# A nanobody against an Arthrobacter DUF6318 domain-containing protein

The nanobody covers a patch of strands and neighboring loops on this Arthrobacter protein, where hydrophobic side chains lie among polar and charged ones. Every structure here is computed, and each verdict on binding comes from those models rather than from measurement.

Target: MQSKEGLEAFARYWYDLINYGFETGDVDPIKAISGPECVVCDNFYRMVASGYKDEDWISGGALVVQGVSSEYVLTPEGRYQVLIQNAQEASEYYGPGVFYGTREGYPEPGVQIIEARYRADGWYAERVDTISG

Starting nanobody: EVQLVESGGGVVQPGGSLRLSCAASGSVSSNNIMAWYRQAPGKQRELVALIWPRGGTFSADSVKGRFTISRVNAKDTVYLQMNSLRPEDTALYYCYMYQREDGKAYHYWGQGTLVTVSS

The predicted pose of the binder on its target:
């Protein structure tokens, strides 16, 4: 729970909630555990909101976690850092009787960083960013 | 402000070896993450290897067993030992640093050093 193993499990769970958002259009679970420094979150929220407008939906777009790494060392800001290597499948955007198009994922793995804090109610992803800017 | 300067790139035959170096200067903290990225023509930049401040490493599957990242913190320098080189390793190799300064996250990039693997 509050451990290296717990942090790394939380990181995997964070991407499970991203995938839940793509699958269902419901981003409330990921919002509940993600903070204002989540650089990647605003684009994700906007994409899901657009894709699930009215009767529209998204197919695909799954993030596949390929590796998780942490040193479990507290930063001066009181956070723990964890790195996640992942790839993303292509996504397709639909409405009733229409195909809007495809958003290319990234089949070549990238790396993201979560800077997490352990709160009374569990881990919280205060910052999520891509390790390439 | 941090500056990163790579060196050690060059032309080498398949199966050969090269060692890349990256020296960091400026406001380098003791708690930075350093990495090597590469970009081949027509491809997206990809992670090659990454090293935590305390020496833990994280490498792309395509280079595991062939490339080793290391660091000497006293010199603010990171290295990439590249063995058993293949033509598909041909790319511009970039040094990268992630560090937090006064509550903000900063991403620093070097200019890159070219590695060409050809017979």
């Amino acid at each position: 729970m509050q451990s290296k193993e717990g942090l790394e499990a939380f990181a995997r769970y964070w991407y499970d909630l991203i995938n839940y958002g793509f699958e269902t259009g419901d981003v409330d679970p990921i919002k509940a555990i993600s903070g204002p420094e989540c650089v990647v979150c605003d684009n994700f929220y906007r994409m899901v909101a657009s894709g699930y407008k009215d009767e529209d939906w998204i197919s695909g777009g799954a993030l596949v976690v390929q590796g998780v790494s942490s040193e479990y060392v507290l930063t001066p800001e009181g956070r723990y850092q964890v790195l996640i290597q992942n790839a993303q499948e292509a996504s397709e955007y639909y409405g009733p009787g229409v195909f809007y198009g495809t958003r290319e994922g990234y089949p070549e793995p990238g790396v993201q960083i979560i800077e997490a804090r352990y709160r009374a109610d569990g881990w919280y992803a205060e910052r999520v960013d891509t390790i390439s800017g | 402000e941090v500056q990163l300067v790579e060196s050690g790139g060059g032309v080498v035959q398949p199966g050969g070896s090269l060692r890349l170096s990256c020296a960091a200067s400026g406001s380098v903290s003791s708690n930075n993450i350093m990495a090597w990225y590469r970009q081949a023509p027509g491809k997206q930049r990809e992670l090659v290897a990454l090293i935590w401040p305390r020496g833990g490493t994280f490498s792309a599957d395509s280079v595991k067993g062939r490339f080793t990242i290391s660091r000497v913190n006293a010199k603010d320098t990171v290295y990439l030992q590249m063995n058993s080189l293949r033509p598909e390793d041909t790319a511009l190799y970039y040094c990268y640093m992630y560090q937090r300064e006064d509550g903000k996250a900063y991403h620093y990039w070097g200019q890159g050093t070219l590695v060409t693997v050809s017979s």

Numbering runs sequentially along each chain, not by an antibody scheme. Each mutant is built on, and compared with, the template: the best design so far. Mutated residues belong to the binder, and their contact partners to the target.

## Methionine in place of Phe58

Q: Is binding lost with this CDR2 mutation?

A: No, a gain is predicted. Phenylalanine rests against Gly67, Ser69, Gln85 and Val111; methionine keeps Ser69 and reaches Leu83. Its flexible chain may fit this hydrophobic strand residue better than a rigid ring. The mutant becomes the template.

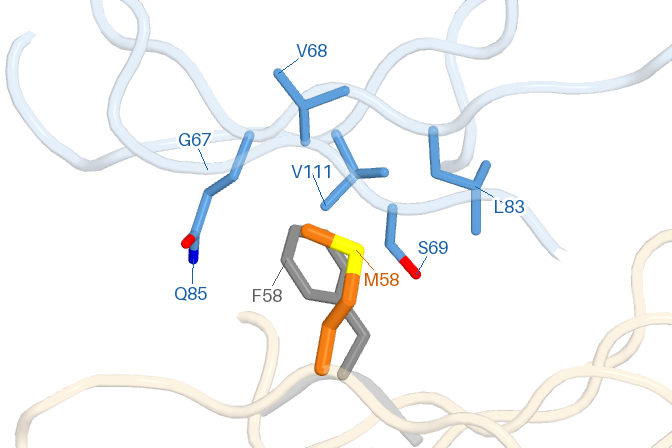
Methionine (orange, new) in place of Phe58 (gray, old), with target residues including Ser69 and Leu83 in blue. Only one of the repeated predictions is pictured each time, with dashes for its possible hydrogen bonds; the text goes by what most predictions agree on, which may be fewer bonds.

## Methionine in place of Trp52

Q: After this CDR2 mutation, does the nanobody bind more or less avidly?

A: Apparently neither; predicted binding looks unchanged. Tryptophan hydrogen-bonds to Ser69 and spreads across Ser69 to Glu71 and Gln81 to Leu83. Methionine retains only Glu71 and Leu83, but new contacts elsewhere, including a salt bridge from binder Arg100 to Asp129, may compensate. The template stays.

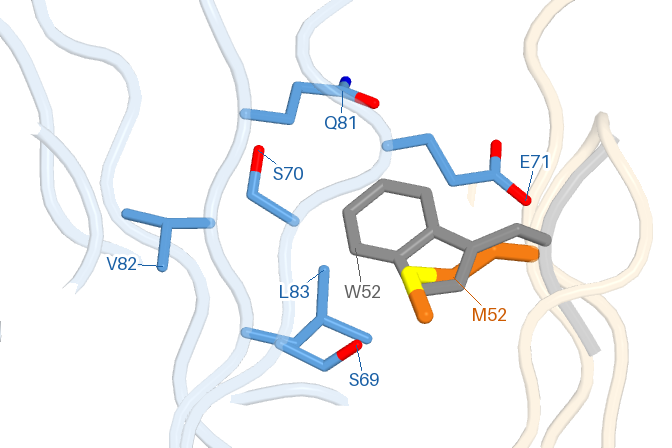
Methionine in place of Trp52, with target Ser69, Glu71 and Leu83.

## Tyrosine in place of Gly55

Q: Is this CDR2 mutant an improvement over the template?

A: No, it is a large predicted step backward. Glycine only grazes Glu71, and the mutant has no reliable docking arrangement. The loop may need glycine's backbone freedom or lack room for a ring.

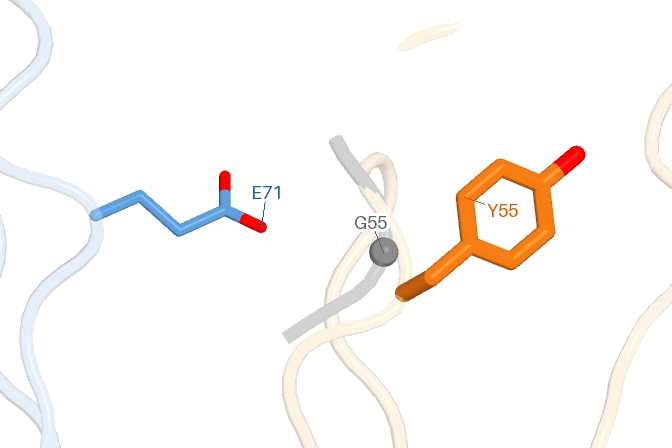
Tyrosine in place of Gly55, with target Glu71.

## Threonine in place of Ile33, arginine in place of Trp52

Q: Would this mutant bind more weakly than the template, or more strongly?

A: Far more weakly, the model suggests, and its position is uncertain. Ile33 in CDR1 and Trp52 both lean on Leu83. Polar or charged replacements plausibly suit that leucine poorly, though neither is tested alone.

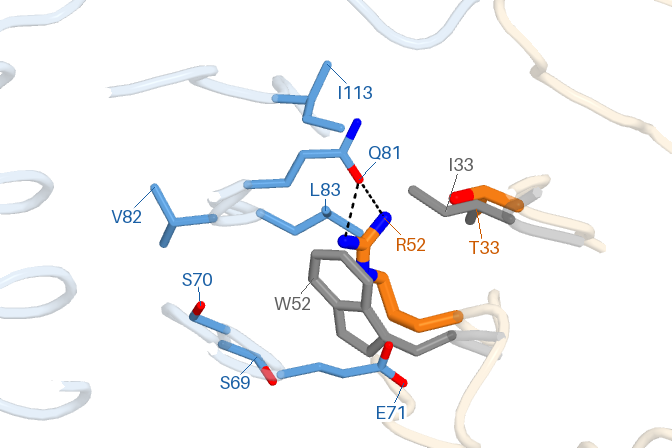
Arginine in place of Trp52 and threonine in place of Ile33, with target Glu71, Leu83 and Ile113.

## Isoleucine in place of Arg54 and Arg100, tryptophan in place of Tyr96

Q: Is binding lost with these mutations?

A: Yes, predicted binding declines sharply, leaving no dependable model of the complex. In the template, CDR2's Arg54 meets Glu71 and Val73. In CDR3, Tyr96 covers Ile131 and Ser132, while Arg100 forms salt bridges with Glu77 and Glu115. No single mutation can be blamed.

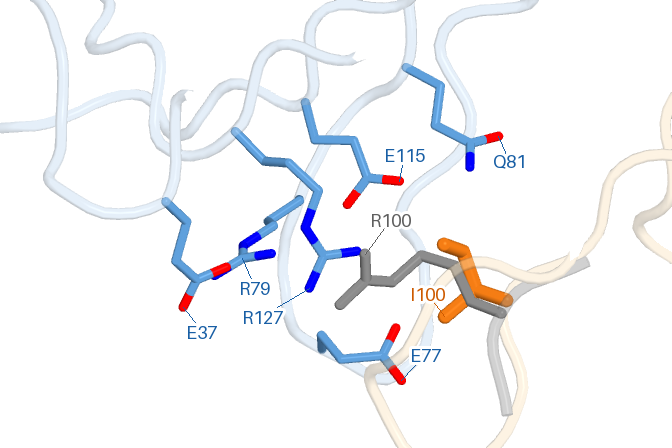
Isoleucine in place of Arg100, with target Glu77, Glu115 and Arg127.

## Serine in place of Gly56, arginine in place of Lys104, glutamine in place of His107

Q: After these mutations, is binding more or less avid?

A: Less avid, the prediction suggests. In CDR2, Ser56 gains hydrogen bonds to Glu71. In CDR3, position 104 makes no lasting contact either way, and both residues at 107 merely brush the target's C-terminal stretch. Binder Tyr96 loses Ser132, but the contacts do not clearly explain the decline.

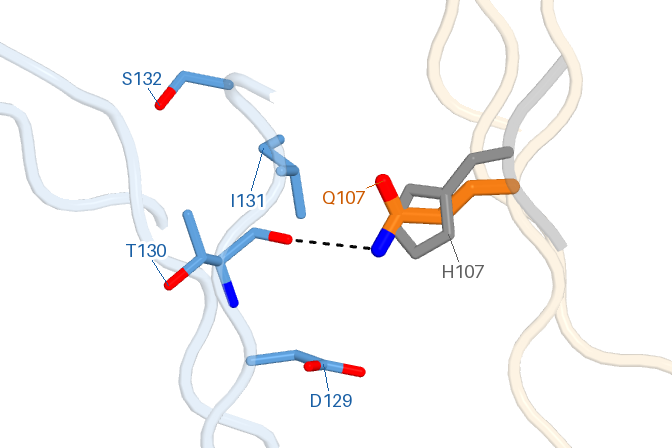
Glutamine in place of His107, with target Asp129 to Ser132.

## Methionine in place of Trp52, serine in place of Gly56, leucine in place of Tyr96

Q: Does this mutant improve on the template?

A: Yes, an improvement is predicted. Met52 retains Glu71 and Leu83, Ser56 hydrogen-bonds to Glu71 through backbone and side chain, and Leu96 preserves contact with Ile131 and Ser132. Binder His107 and Trp109 gain hydrogen bonds to the backbone of Ile131 and Ser132 respectively, while Arg100 loses its bridge to Glu77. The smaller leucine may let the binder settle closer, but credit is shared. All three mutations enter the template.

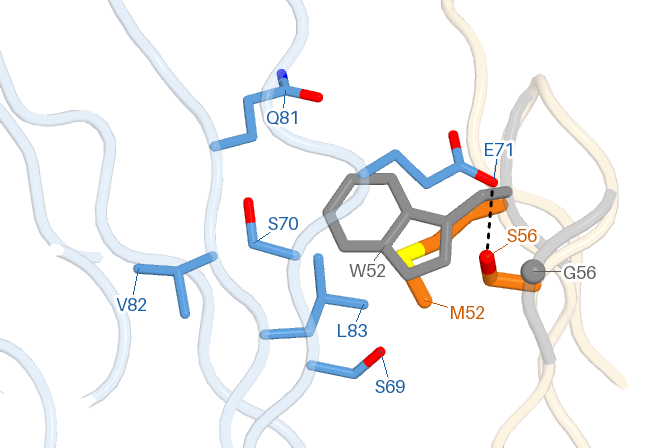
Methionine in place of Trp52 and serine in place of Gly56, with target Ser69, Glu71 and Leu83.

## Glycine in place of Tyr98

Q: Would this CDR3 mutant bind more weakly or more strongly?

A: Much more weakly, by prediction, with no trustworthy placement. Tyrosine lies against Ile113 and Ile131. Glycine probably leaves those hydrophobic residues uncovered and may loosen the loop.

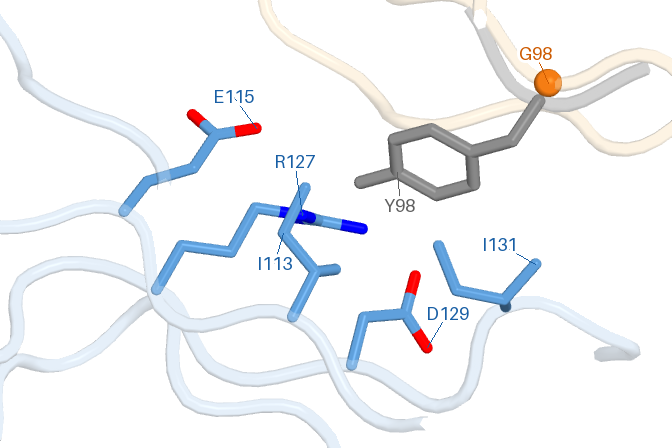
Glycine in place of Tyr98, laid onto the template's pose, with target Ile113 and Ile131.

## Leucine in place of Met52, glutamine in place of His107

Q: Is binding lost with this pair?

A: Yes, predicted binding declines. Leucine keeps methionine's partners and adds Ser70. Glutamine still bonds to the C-terminal backbone but loses histidine's hydrogen bond to Asp129 and packing against Gly133; binder Trp109 also loses its bond to Ser132. Poorer fit here is a plausible cause, though leucine may contribute.

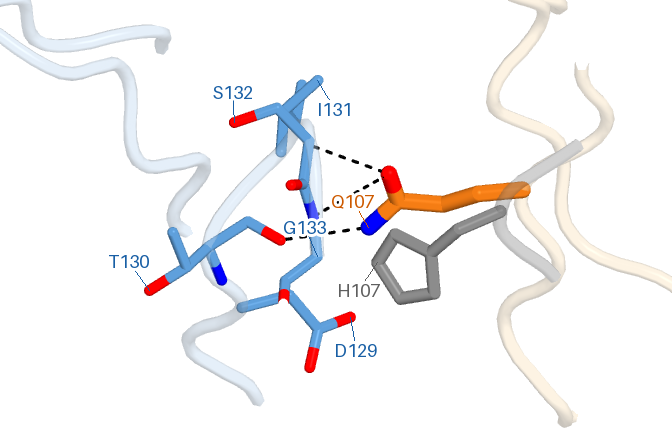
Glutamine in place of His107, with target Asp129 to Gly133.

## Isoleucine in place of Leu50, glutamate in place of Ala105

Q: With these mutations, is binding more or less avid?

A: Apparently neither; the models look alike in strength. In CDR2, Ile50 keeps Leu83 and trades Val111 for Ile131. In CDR3, where alanine hardly reaches the target, Glu105 forms a salt bridge with Arg127 but approaches the like-charged Glu37 and Glu115. Attraction and repulsion may cancel. The template stays.

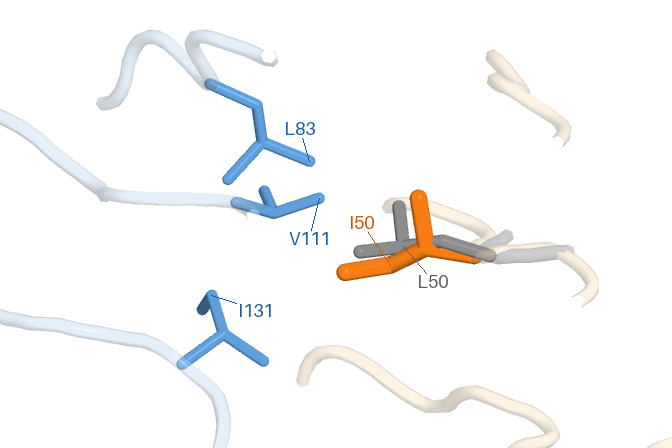
Isoleucine in place of Leu50, with target Leu83, Val111 and Ile131.

## Glycine in place of Arg54 and Ser56, phenylalanine in place of Met58

Q: Is this CDR2 mutant an improvement?

A: No, the prediction is a large step backward. Both glycines keep backbone bonds to Glu71, but side-chain contacts with Glu71 and Val73 vanish. Phe58 touches the same residues as methionine, while binder His107 loses its bond to Asp129. Undoing two earlier mutations and making the loop more flexible may together account for the drop.

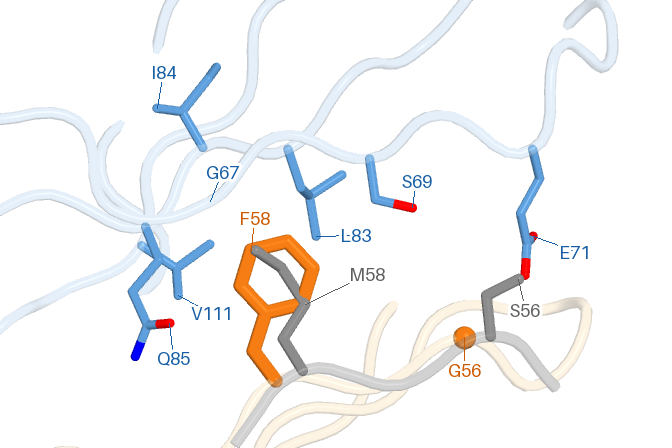
Phenylalanine in place of Met58 and glycine in place of Ser56, with target Ser69, Glu71 and Leu83.

## Tryptophan in place of Arg54, phenylalanine in place of Tyr98

Q: Would this mutant bind more weakly or more strongly?

A: Far more weakly, most likely; the model cannot place it securely. Tryptophan might crowd Glu71 and Val73, where arginine lies. Phenylalanine keeps a ring for Ile113 and Ile131 but lacks the hydroxyl. Either could be responsible.

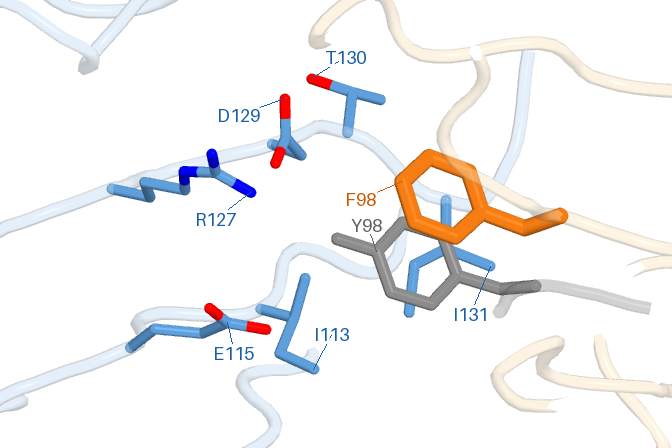
Phenylalanine in place of Tyr98, with target Ile113, Glu115 and Ile131.

## Valine in place of Pro53, glycine in place of Arg54, arginine in place of Leu96

Q: Is binding lost with these mutations?

A: Yes, predicted binding falls steeply, and no convincing complex emerges. Pro53 scarcely touches Glu71 but may shape CDR2, and Gly54 gives up arginine's side chain. Arg96 brings charge to where leucine meets hydrophobic Ile131. These effects are not separated.

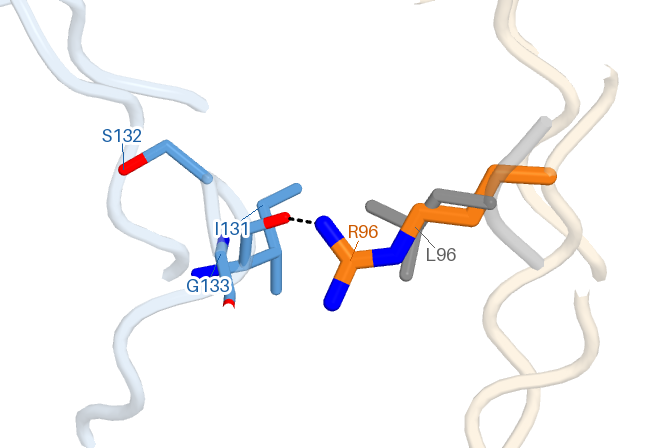
Arginine in place of Leu96, with target Ile131, Ser132 and Gly133.

## Phenylalanine in place of Leu50, threonine in place of Arg54, tyrosine in place of Ser56

Q: After these CDR2 mutations, is binding more or less avid?

A: Far less avid, it seems from the prediction, with docking unresolved. Leu50 fits against Leu83 and Val111, while Arg54 and Ser56 hold Glu71. The two new rings may crowd these sites, although threonine could also matter.

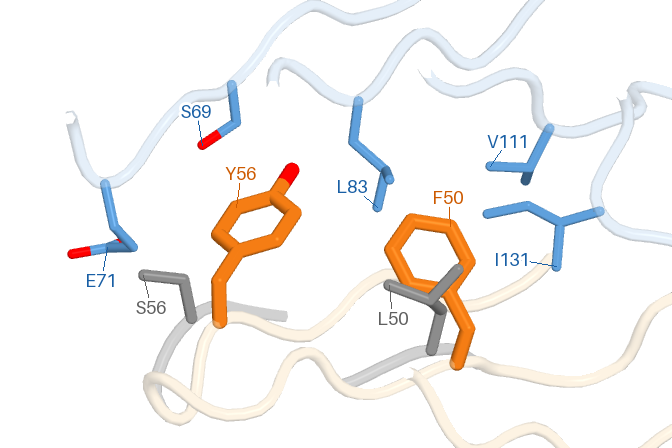
Tyrosine in place of Ser56 and phenylalanine in place of Leu50, with target Glu71, Leu83 and Val111.

## Glycine in place of Arg54

Q: Does this mutation alone improve on the template?

A: No, it is predicted to be on par. Packing against Glu71 and Val73 disappears, but the backbone bond to Glu71 survives. Arginine's side chain thus seems dispensable, suggesting that the earlier declines involving Gly54 depended on accompanying mutations. The template keeps Arg54.

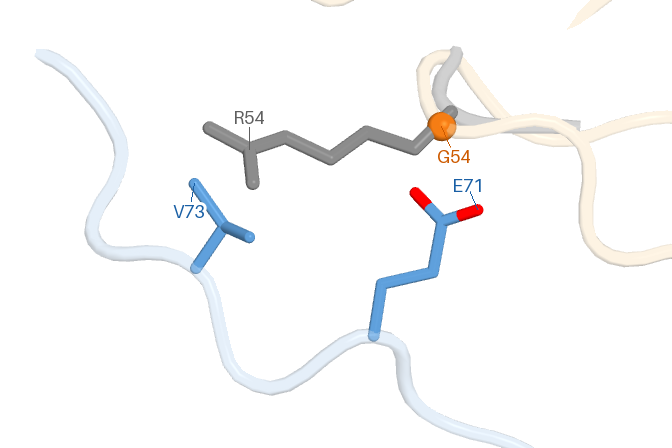
Glycine in place of Arg54, with target Glu71 and Val73.

## Valine in place of Leu50, threonine in place of Arg100

Q: Would this mutant bind more weakly or more strongly?

A: More strongly, the model suggests. Valine keeps Leu83 and releases Val111. Threonine gives up arginine's salt bridges with Glu37 and Glu115, but also its closeness to the positive Arg79 and Arg127. Binder Gly103 gains a backbone bond to Arg127, and Met52 reaches Ser69 and Ser70. Relieved repulsion may help, though neither mutation is isolated. Both are kept.

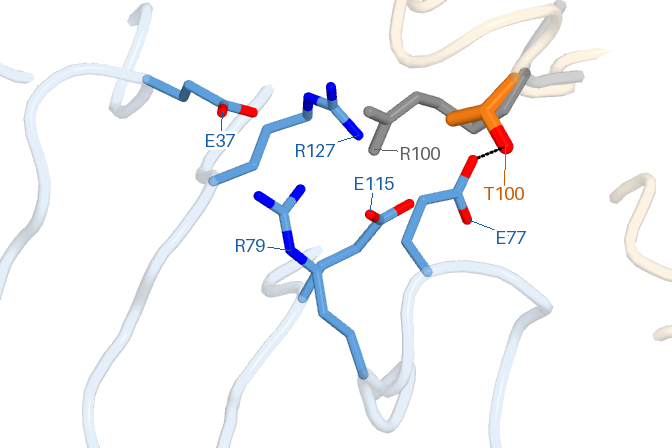
Threonine in place of Arg100, with target Glu37, Arg79, Glu115 and Arg127.

## What the target wants from a binder

That last mutant is the best overall, with a confidently modelled interface and far better predicted binding than the start. It carries Val50, Met52, Ser56, Met58, Leu96 and Thr100.

Final nanobody: EVQLVESGGGVVQPGGSLRLSCAASGSVSSNNIMAWYRQAPGKQRELVAVIMPRGSTMSADSVKGRFTISRVNAKDTVYLQMNSLRPEDTALYYCLMYQTEDGKAYHYWGQGTLVTVSS

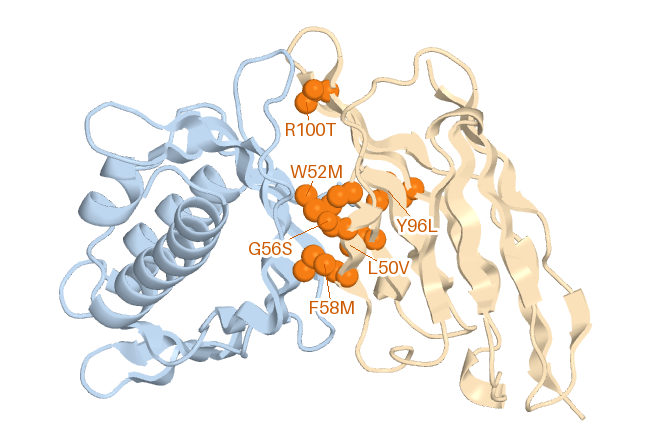
The final complex, with the target pale blue, the binder pale orange and the mutated side chains as orange spheres.

The predictions favor nonaromatic hydrophobic side chains around target Leu83, supplied by binder positions 33, 50, 52 and 58; only Met58 shows a gain on its own. At target Glu71, they favor backbone hydrogen bonds from positions 54 to 56, with glycine at 55 and a small hydroxyl side chain at 56.

Target Ile113 and Ile131 appear to need the cover of binder Tyr98, with Leu96 also against Ile131. Histidine at 107 suits the target's C-terminal backbone, and a small neutral residue at 100 suits the mixed charges around Glu115 and Arg127, though both conclusions rest on combined mutations.

The predictions argue most clearly against a bulky ring at 55 or glycine at 98. More tentatively, they disfavor charge beside Leu83 or Ile131 and new rings at 50, 54 or 56.